A tryptophan on one of the target's helices was the landmark of this site, a patch of aromatic and aliphatic side chains accompanied by several acidic ones. The target was a homing endonuclease LAGLIDADG domain-containing protein from Candidatus Bathyarchaeota archaeon, and the binder was an 87-residue minibinder. Nothing here was measured: all structures and binding effects were computed.

Target sequence: MDANESEMLGILFGDGSMSRRHGSFQICITGHKFDDSEYLIGRVRPMFEELFQTSFKVLLVKDESTMILYAYSKRVALILHEWGMPLAERNCPI

Starting binder: MEFETDSGERYEVLEVLNARIYREGDYNVVHVILRIRRGDREEVVELKIYANKRGVRPEQVRGDDPIEPVYAFKLVMLVLRHKLRNQ

Co-folded model of the target and the binder:
Amino acid sequence: MDANESEMLGILFGDGSMSRRHGSFQICITGHKFDDSEYLIGRVRPMFEELFQTSFKVLLVKDESTMILYAYSKRVALILHEWGMPLAERNCPI
Amino acid sequence: MEFETDSGERYEVLEVLNARIYREGDYNVVHVILRIRRGDREEVVELKIYANKRGVRPEQVRGDDPIEPVYAFKLVMLVLRHKLRNQ
């Protein structure tokens, strides 16, 4: 537990971000598709699903090296933002 | 919100007096001030967790008695989990 929690917090603040778009609040963890995918899907996703009590989805962008774990939760995003975690405004619907 | 150490010492978070997350250099910092019960004594402690992709580093900024870094980290995580769970 403690090692997992330490790892989780480091990942959240190292590779995590939050954004807002049309009232939707998205929490993302960005990783490298070819180096990190097994780790992100198999270990990191379950850890964050347990912590945030919400489902995380996986985006594998076919023409990019980037993959993203993401969840939609206004509650979690606003709680973390209340503490001071940045919340970006996604201002372009296009 | 509480835990017991391997040696049987009990830590309980009685009140969250302050909690913030901010950036400092290459780190994000989780910074809390807590009223805790440690054994049969209450005290106020100030803790920081410096975090980035390479790992975390707990620090006790203030407190009457030293808290081992692993337990400082556990205290902060209890507070975070509680806040996220809404009780």

The binder met the target with its β-strands and one helix. From the strands, Ala19, Ile21, Asn28, Val30 and Ala51 gathered around target Trp83 and Phe13. Along the helix, Phe73 and Met77 lay against target Glu5 and Leu9, while Val79, Leu80 and Lys83 touched target Trp83, and Leu84 reached a hydrophobic cluster around target Phe52. Each mutant was compared with the working design, meaning the best one up to that point.

## Mutant 1: V30I

Where V30I was made, the binder's predicted affinity climbed. On the third strand, Val30 had rested against target Phe13 and Trp83. Isoleucine kept the β-branched shape that suits a strand and, with one more carbon, also reached target Leu9, probably filling the hydrophobic space better. Binder Val56 also picked up target Met1. This mutant became the working design.

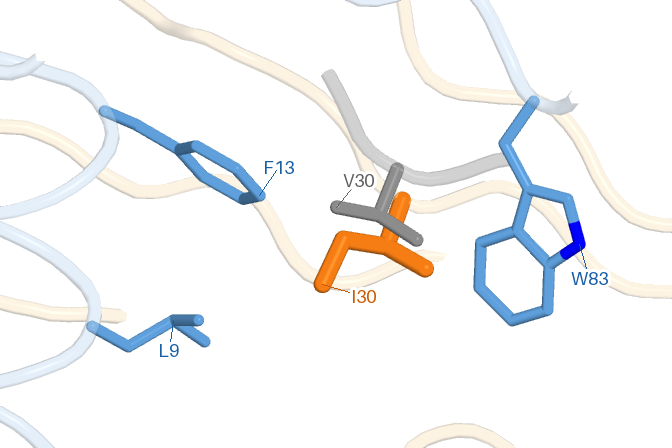
V30I is shown with the old side chain in gray, the new one in orange, and target Leu9, Phe13 and Trp83 in blue. Dashes in these pictures mark polar contacts in a single prediction; the text goes by what most predictions agree on, which may be fewer bonds.

## Mutant 2: R23L

The R23L mutant was predicted to bind about as strongly as the working design. Arg23, on the second strand, had only grazed target Phe13, and leucine found no lasting contact, so there was apparently little at stake here. Binder Gln87 lost its contact with target Ile79 at no evident cost. The change was not kept.

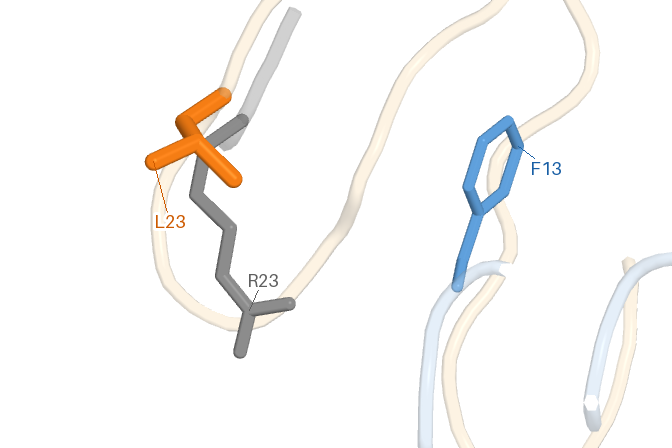
R23L is shown with target Phe13.

## Mutant 3: N28Y and L84V

With N28Y and L84V, modelled binding was less tight than in the working design. Asn28, on the third strand, had hydrogen-bonded to the backbone of target Phe13; tyrosine touched target Phe13 and Pro86 but lacked that bond. The shorter Val84 kept target Phe52 and a backbone hydrogen bond to Arg75, but no longer reached target Leu51, Val76 or Ile79. Either loss could explain the result, and both changes were dropped.

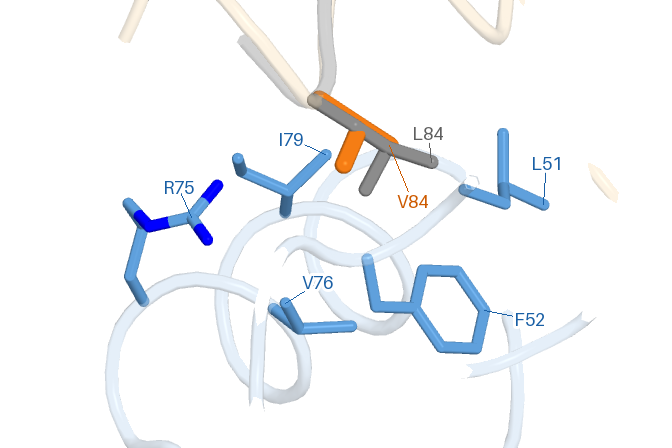
L84V is shown with target Leu51, Phe52, Arg75, Val76 and Ile79.

## Mutant 4: A19K

The A19K mutant was expected to associate far less readily than the working design. Ala19, on the second strand, had sat against target Trp83. The mutant could not be placed reliably on the target, so its contacts were unknown, but a long, charged side chain may have been hard to accommodate beside that ring. Alanine stayed.

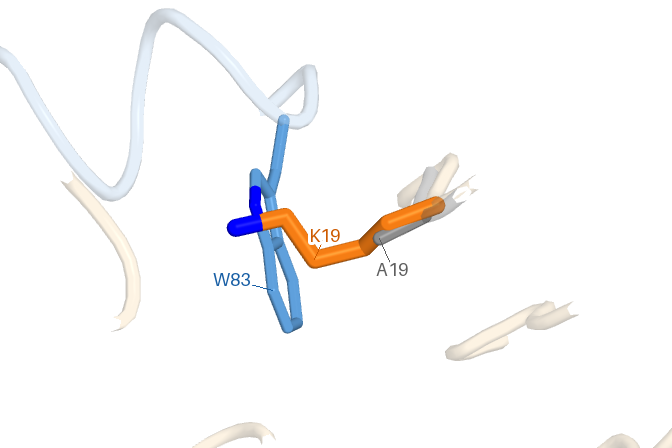
A19K is laid onto the earlier design's pose beside target Trp83.

## Mutant 5: L84Y

When L84Y was made, predicted affinity fell sharply. Binder Leu84 had nestled among target Leu51, Phe52, Val76 and Ile79, and no trustworthy binding arrangement emerged with tyrosine. Its larger, rigid ring and polar hydroxyl plausibly did not fit a space that suited leucine. The change was discarded.

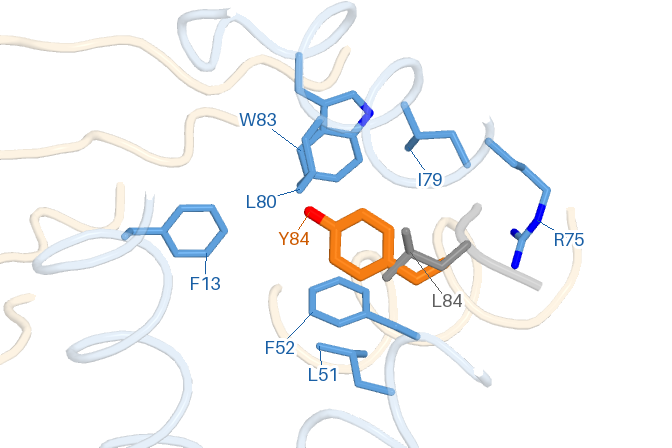
L84Y is shown with target residues including Leu51, Phe52, Ile79 and Trp83.

## Mutant 6: N28E and A51Y

The mutant carrying N28E and A51Y was computed to bind far less strongly than the working design. Asn28 had supplied a hydrogen bond to the target backbone, and Ala51, on the fourth strand, had touched target Leu9 and Phe13. The new contacts were uncertain. Glutamate cannot donate a hydrogen bond as asparagine can, and tyrosine may have crowded the surface, but their effects could not be separated. Neither was kept.

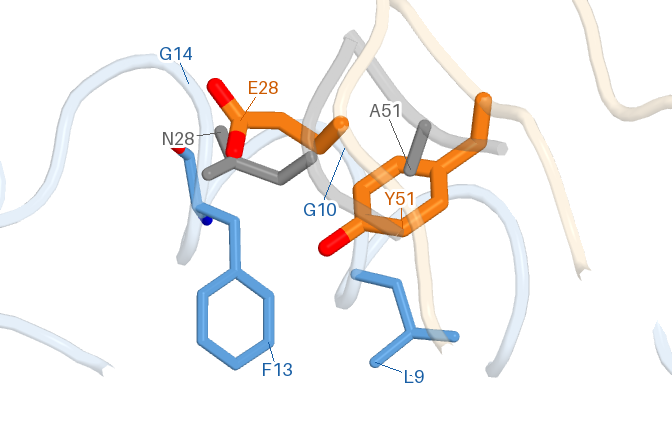
A51Y and N28E are shown with target Leu9, Gly10, Phe13 and Gly14.

## Mutant 7: K83H and L84G

Together, K83H and L84G made modelled binding much looser. Binder Lys83 had lain along target Ile79 and Trp83 and formed a salt bridge with Glu82. The mutant had no dependable placement, but glycine necessarily removed the side chain that had filled the cluster around target Phe52, and it also tends to destabilize helices. Histidine's share of the loss was unknown, and the pair was set aside.

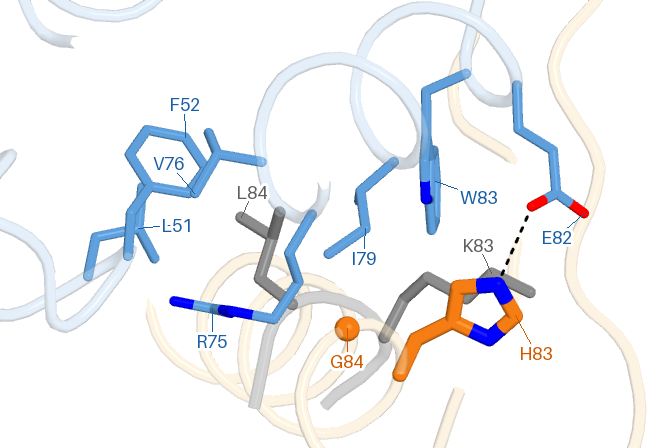
L84G and K83H are shown with target residues including Phe52, Ile79, Glu82 and Trp83.

## Mutant 8: I21H

The I21H mutant was predicted to associate far less readily than the working design. On the second strand, Ile21 had contacted both target Phe13 and Trp83, and its backbone had hydrogen-bonded to that of Trp83. Histidine left the binding geometry unresolved. Its flat, polar ring was probably a poor substitute for a branched hydrocarbon against these aromatics, and isoleucine remained.

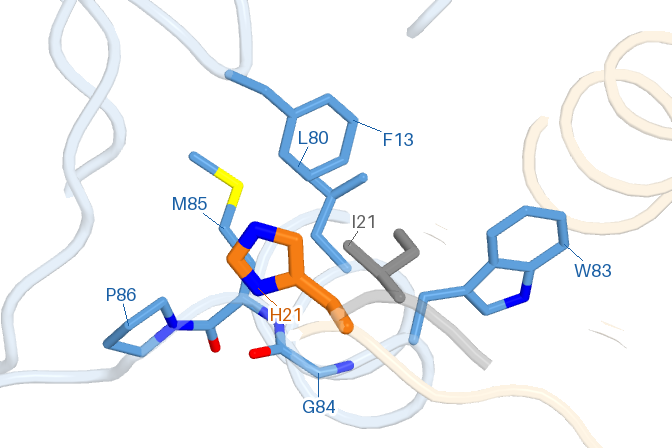
I21H is shown with target residues including Phe13, Trp83, Gly84 and Met85.

## Mutant 9: V79L and L84I

Where V79L and L84I were combined, predicted affinity slipped. Binder Val79 had touched target Trp83, while Leu84 had occupied the nearby hydrophobic cluster. Both changes preserved hydrophobic character, which suggested that side-chain shape mattered on this helix face. Without reliable new contacts or separate tests, neither could be singled out, and neither was carried forward.

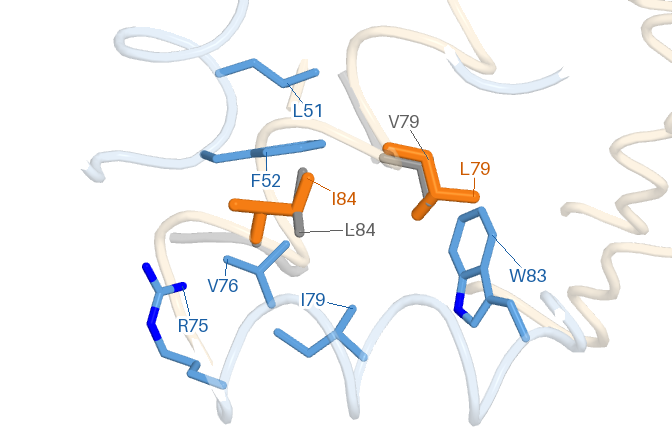
L84I and V79L are shown with target residues including Leu51, Phe52, Ile79 and Trp83.

## Mutant 10: Q60E and L80T

The mutant with Q60E and L80T was computed to bind far more strongly than the working design. Position 60, on the fifth strand, made no persistent target contact before or after. On the helix, the smaller, more polar Thr80 touched target Trp83 as leucine had.

Elsewhere, binder Lys74 gained packing and a salt bridge with target Glu5, Val56 exchanged target Met1 for Gly10, and Ile30 lost target Leu9 and Trp83. A smaller residue at 80 may have let the binder settle differently, but the contacts at the changed positions did not explain so large a gain, and neither change was tested alone. Both entered the working design.

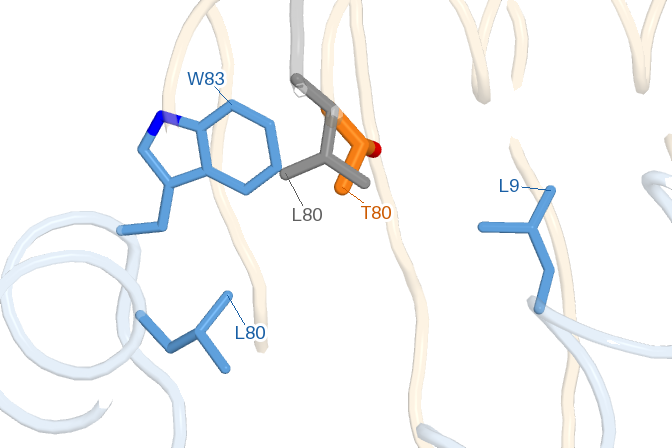
L80T is shown with target Leu9, Leu80 and Trp83.

## Mutant 11: A19I and N52K

With A19I and N52K, modelled binding was tighter than in the working design. Ile19 met target Trp83 as alanine had, but offered more hydrocarbon surface. On the fourth strand, Asn52 had skimmed target Gly14, and lysine only brushed Gly10 and Gly14. Binder Ile49 gained target Leu9, while binder Val79 lost target Trp83, and Lys83 lost target Ile79 and its salt bridge to Glu82. Both changes were kept.

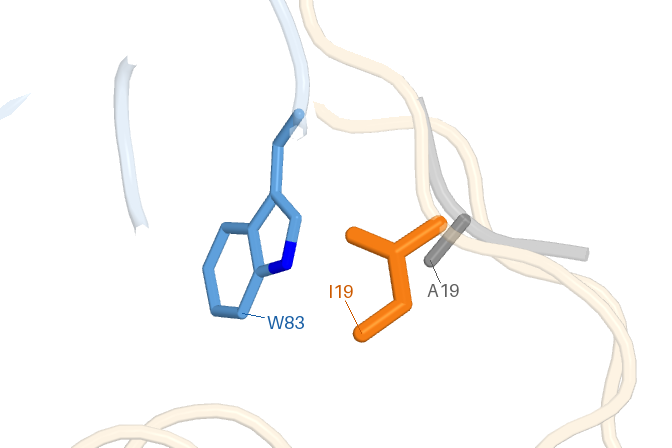
A19I is shown with target Trp83.

## Mutant 12: K52N and P58A

The mutant bearing K52N and P58A was expected to associate far less readily than the working design, and it had no credible placement on the target. The old contacts did not explain this: Lys52 had been marginal, and Pro58, on the fifth strand, had held no steady contact. Proline restricts the backbone and might have supported the binder's shape, though its role was not isolated. Both changes were rejected.

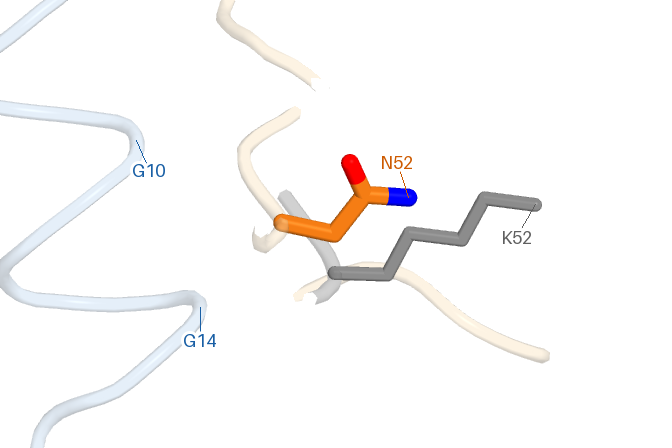
K52N is laid onto the earlier design's pose near target Gly10 and Gly14.

## Mutant 13: I19A

When I19A was made, predicted affinity declined. Alanine still touched target Trp83 and added a backbone hydrogen bond to it; binder Lys83 regained target Ile79, but Ile49 lost target Leu9. Because Lys52 stayed in place, this reversal isolated a benefit of isoleucine, probably from fuller coverage of the tryptophan. Ile19 was retained.

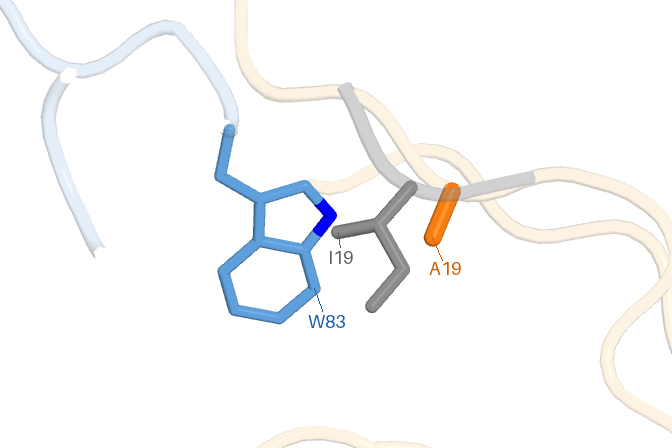
I19A is shown with target Trp83.

## Mutant 14: V70I

The V70I mutant was computed to bind about as strongly as the working design. Val70, on the helix, had scarcely reached target Asp2, and isoleucine made no consistent contact. The same substitution had helped at position 30, but here the added carbon seemed to have no hydrophobic partner. Valine stayed.

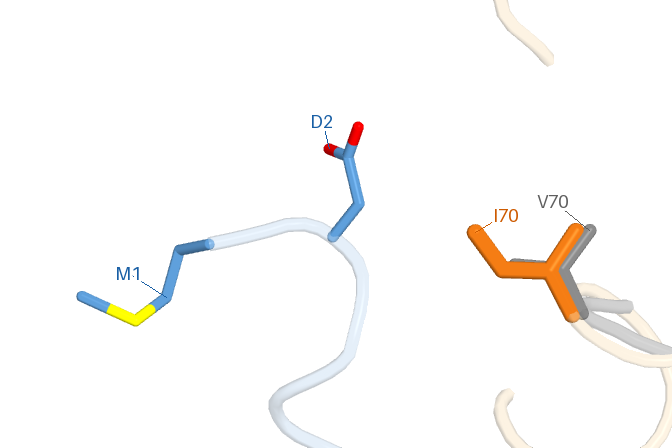
V70I is shown with target Met1 and Asp2.

## Mutant 15: F73P

With F73P, modelled binding was far less tight than in the working design. Binder Phe73 had lain across target Glu5 and Ser6, and the mutant could not be positioned with confidence. Proline removed the aromatic surface and, lacking a backbone NH, may also have distorted the helix. The change was dropped.

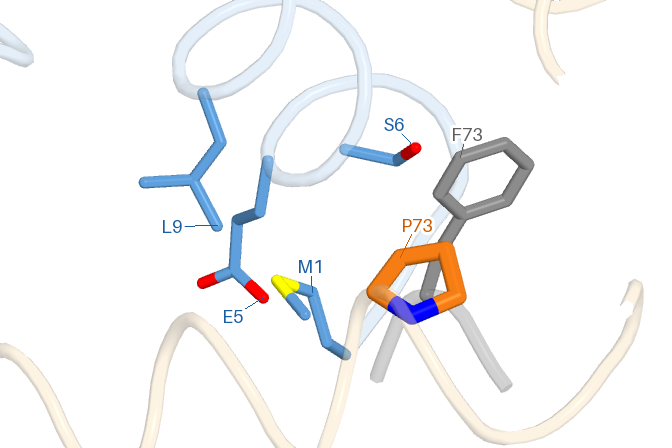
F73P is shown with target Met1, Glu5, Ser6 and Leu9.

## Mutant 16: K83A and L84Y

The mutant combining K83A and L84Y was predicted to associate far less readily than the working design. Binder Lys83 had touched target Trp83, and Leu84 had still filled its hydrophobic cluster; the new contacts could not be established. L84Y alone had been very costly earlier, so it was the likelier cause, and shortening its neighbour brought no rescue. Neither change was kept.

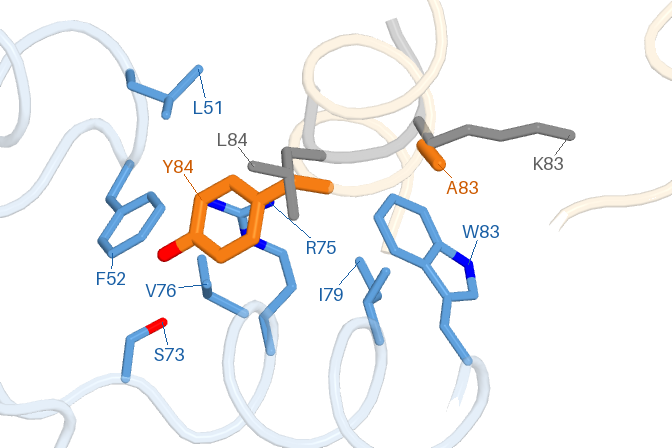
L84Y and K83A are laid onto the earlier design's pose with target residues including Leu51, Phe52, Ile79 and Trp83.

## Mutant 17: K52R

Where K52R was made, predicted affinity was roughly preserved. Arginine kept the positive charge and grazed target Gly14 and Asp15 instead of Gly10 and Gly14. Binder Arg54 gained a backbone hydrogen bond to target Asp15, and Phe73 reached target Leu9, while binder Asn28, Ile49 and Val56 lost packing against target Phe13, Leu9 and Gly10, respectively. These shifts may have cancelled out, and lysine remained.

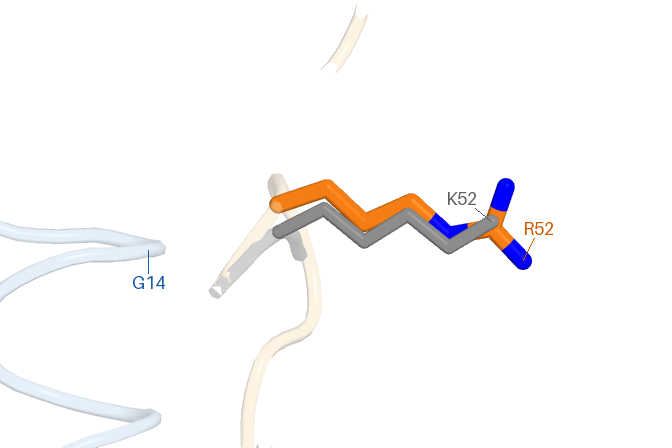
K52R is shown with target Gly14.

## The final design and what the target favored

The best design overall was mutant 11, which carried A19I, V30I, N52K, Q60E and L80T. It was predicted to bind far better than the starting binder, with a confidently modelled interface.

Final sequence: MEFETDSGERYEVLEVLNIRIYREGDYNVIHVILRIRRGDREEVVELKIYAKKRGVRPEEVRGDDPIEPVYAFKLVMLVTRHKLRNQ

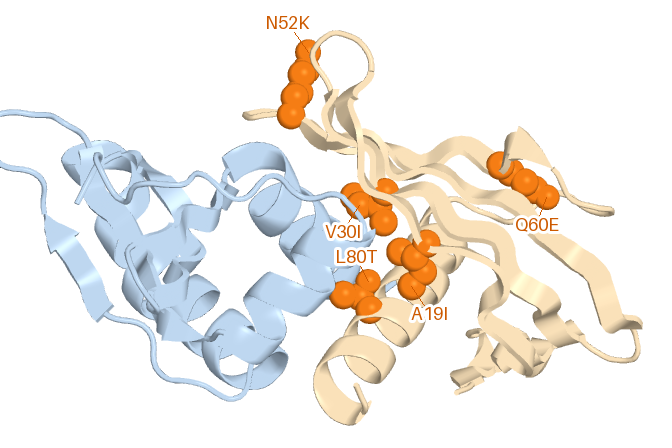
The whole final complex is shown with the target in pale blue, the binder in pale orange, and side chains that differ from the start as orange spheres.

On the binder's strands, the predictions favored branched hydrophobic side chains against target Trp83 and Phe13: isoleucine at 19, 21 and 30. Hydrogen-bonding Asn28 and small Ala51 completed that patch, although they were only altered in double mutants.

On the helix, they favored leucine at 84 among target Leu51, Phe52, Val76 and Ile79; every mutant that replaced it fared worse, though only tyrosine was tested alone. Binder Phe73 and Met77 covered the target helix around Glu5, and Lys74, Arg81 and Arg85 supplied positive charges for target Glu5 and Glu50. Binder Thr80 and Glu60 were favored as a pair.

The predictions argued against lysine at 19, histidine at 21, proline at 73, tyrosine at 84, and K52N combined with P58A. They offered no reward for added hydrophobicity at the peripheral positions 23 and 70, favoring it instead where a side chain already faced the target's aromatic rings and had room to fit.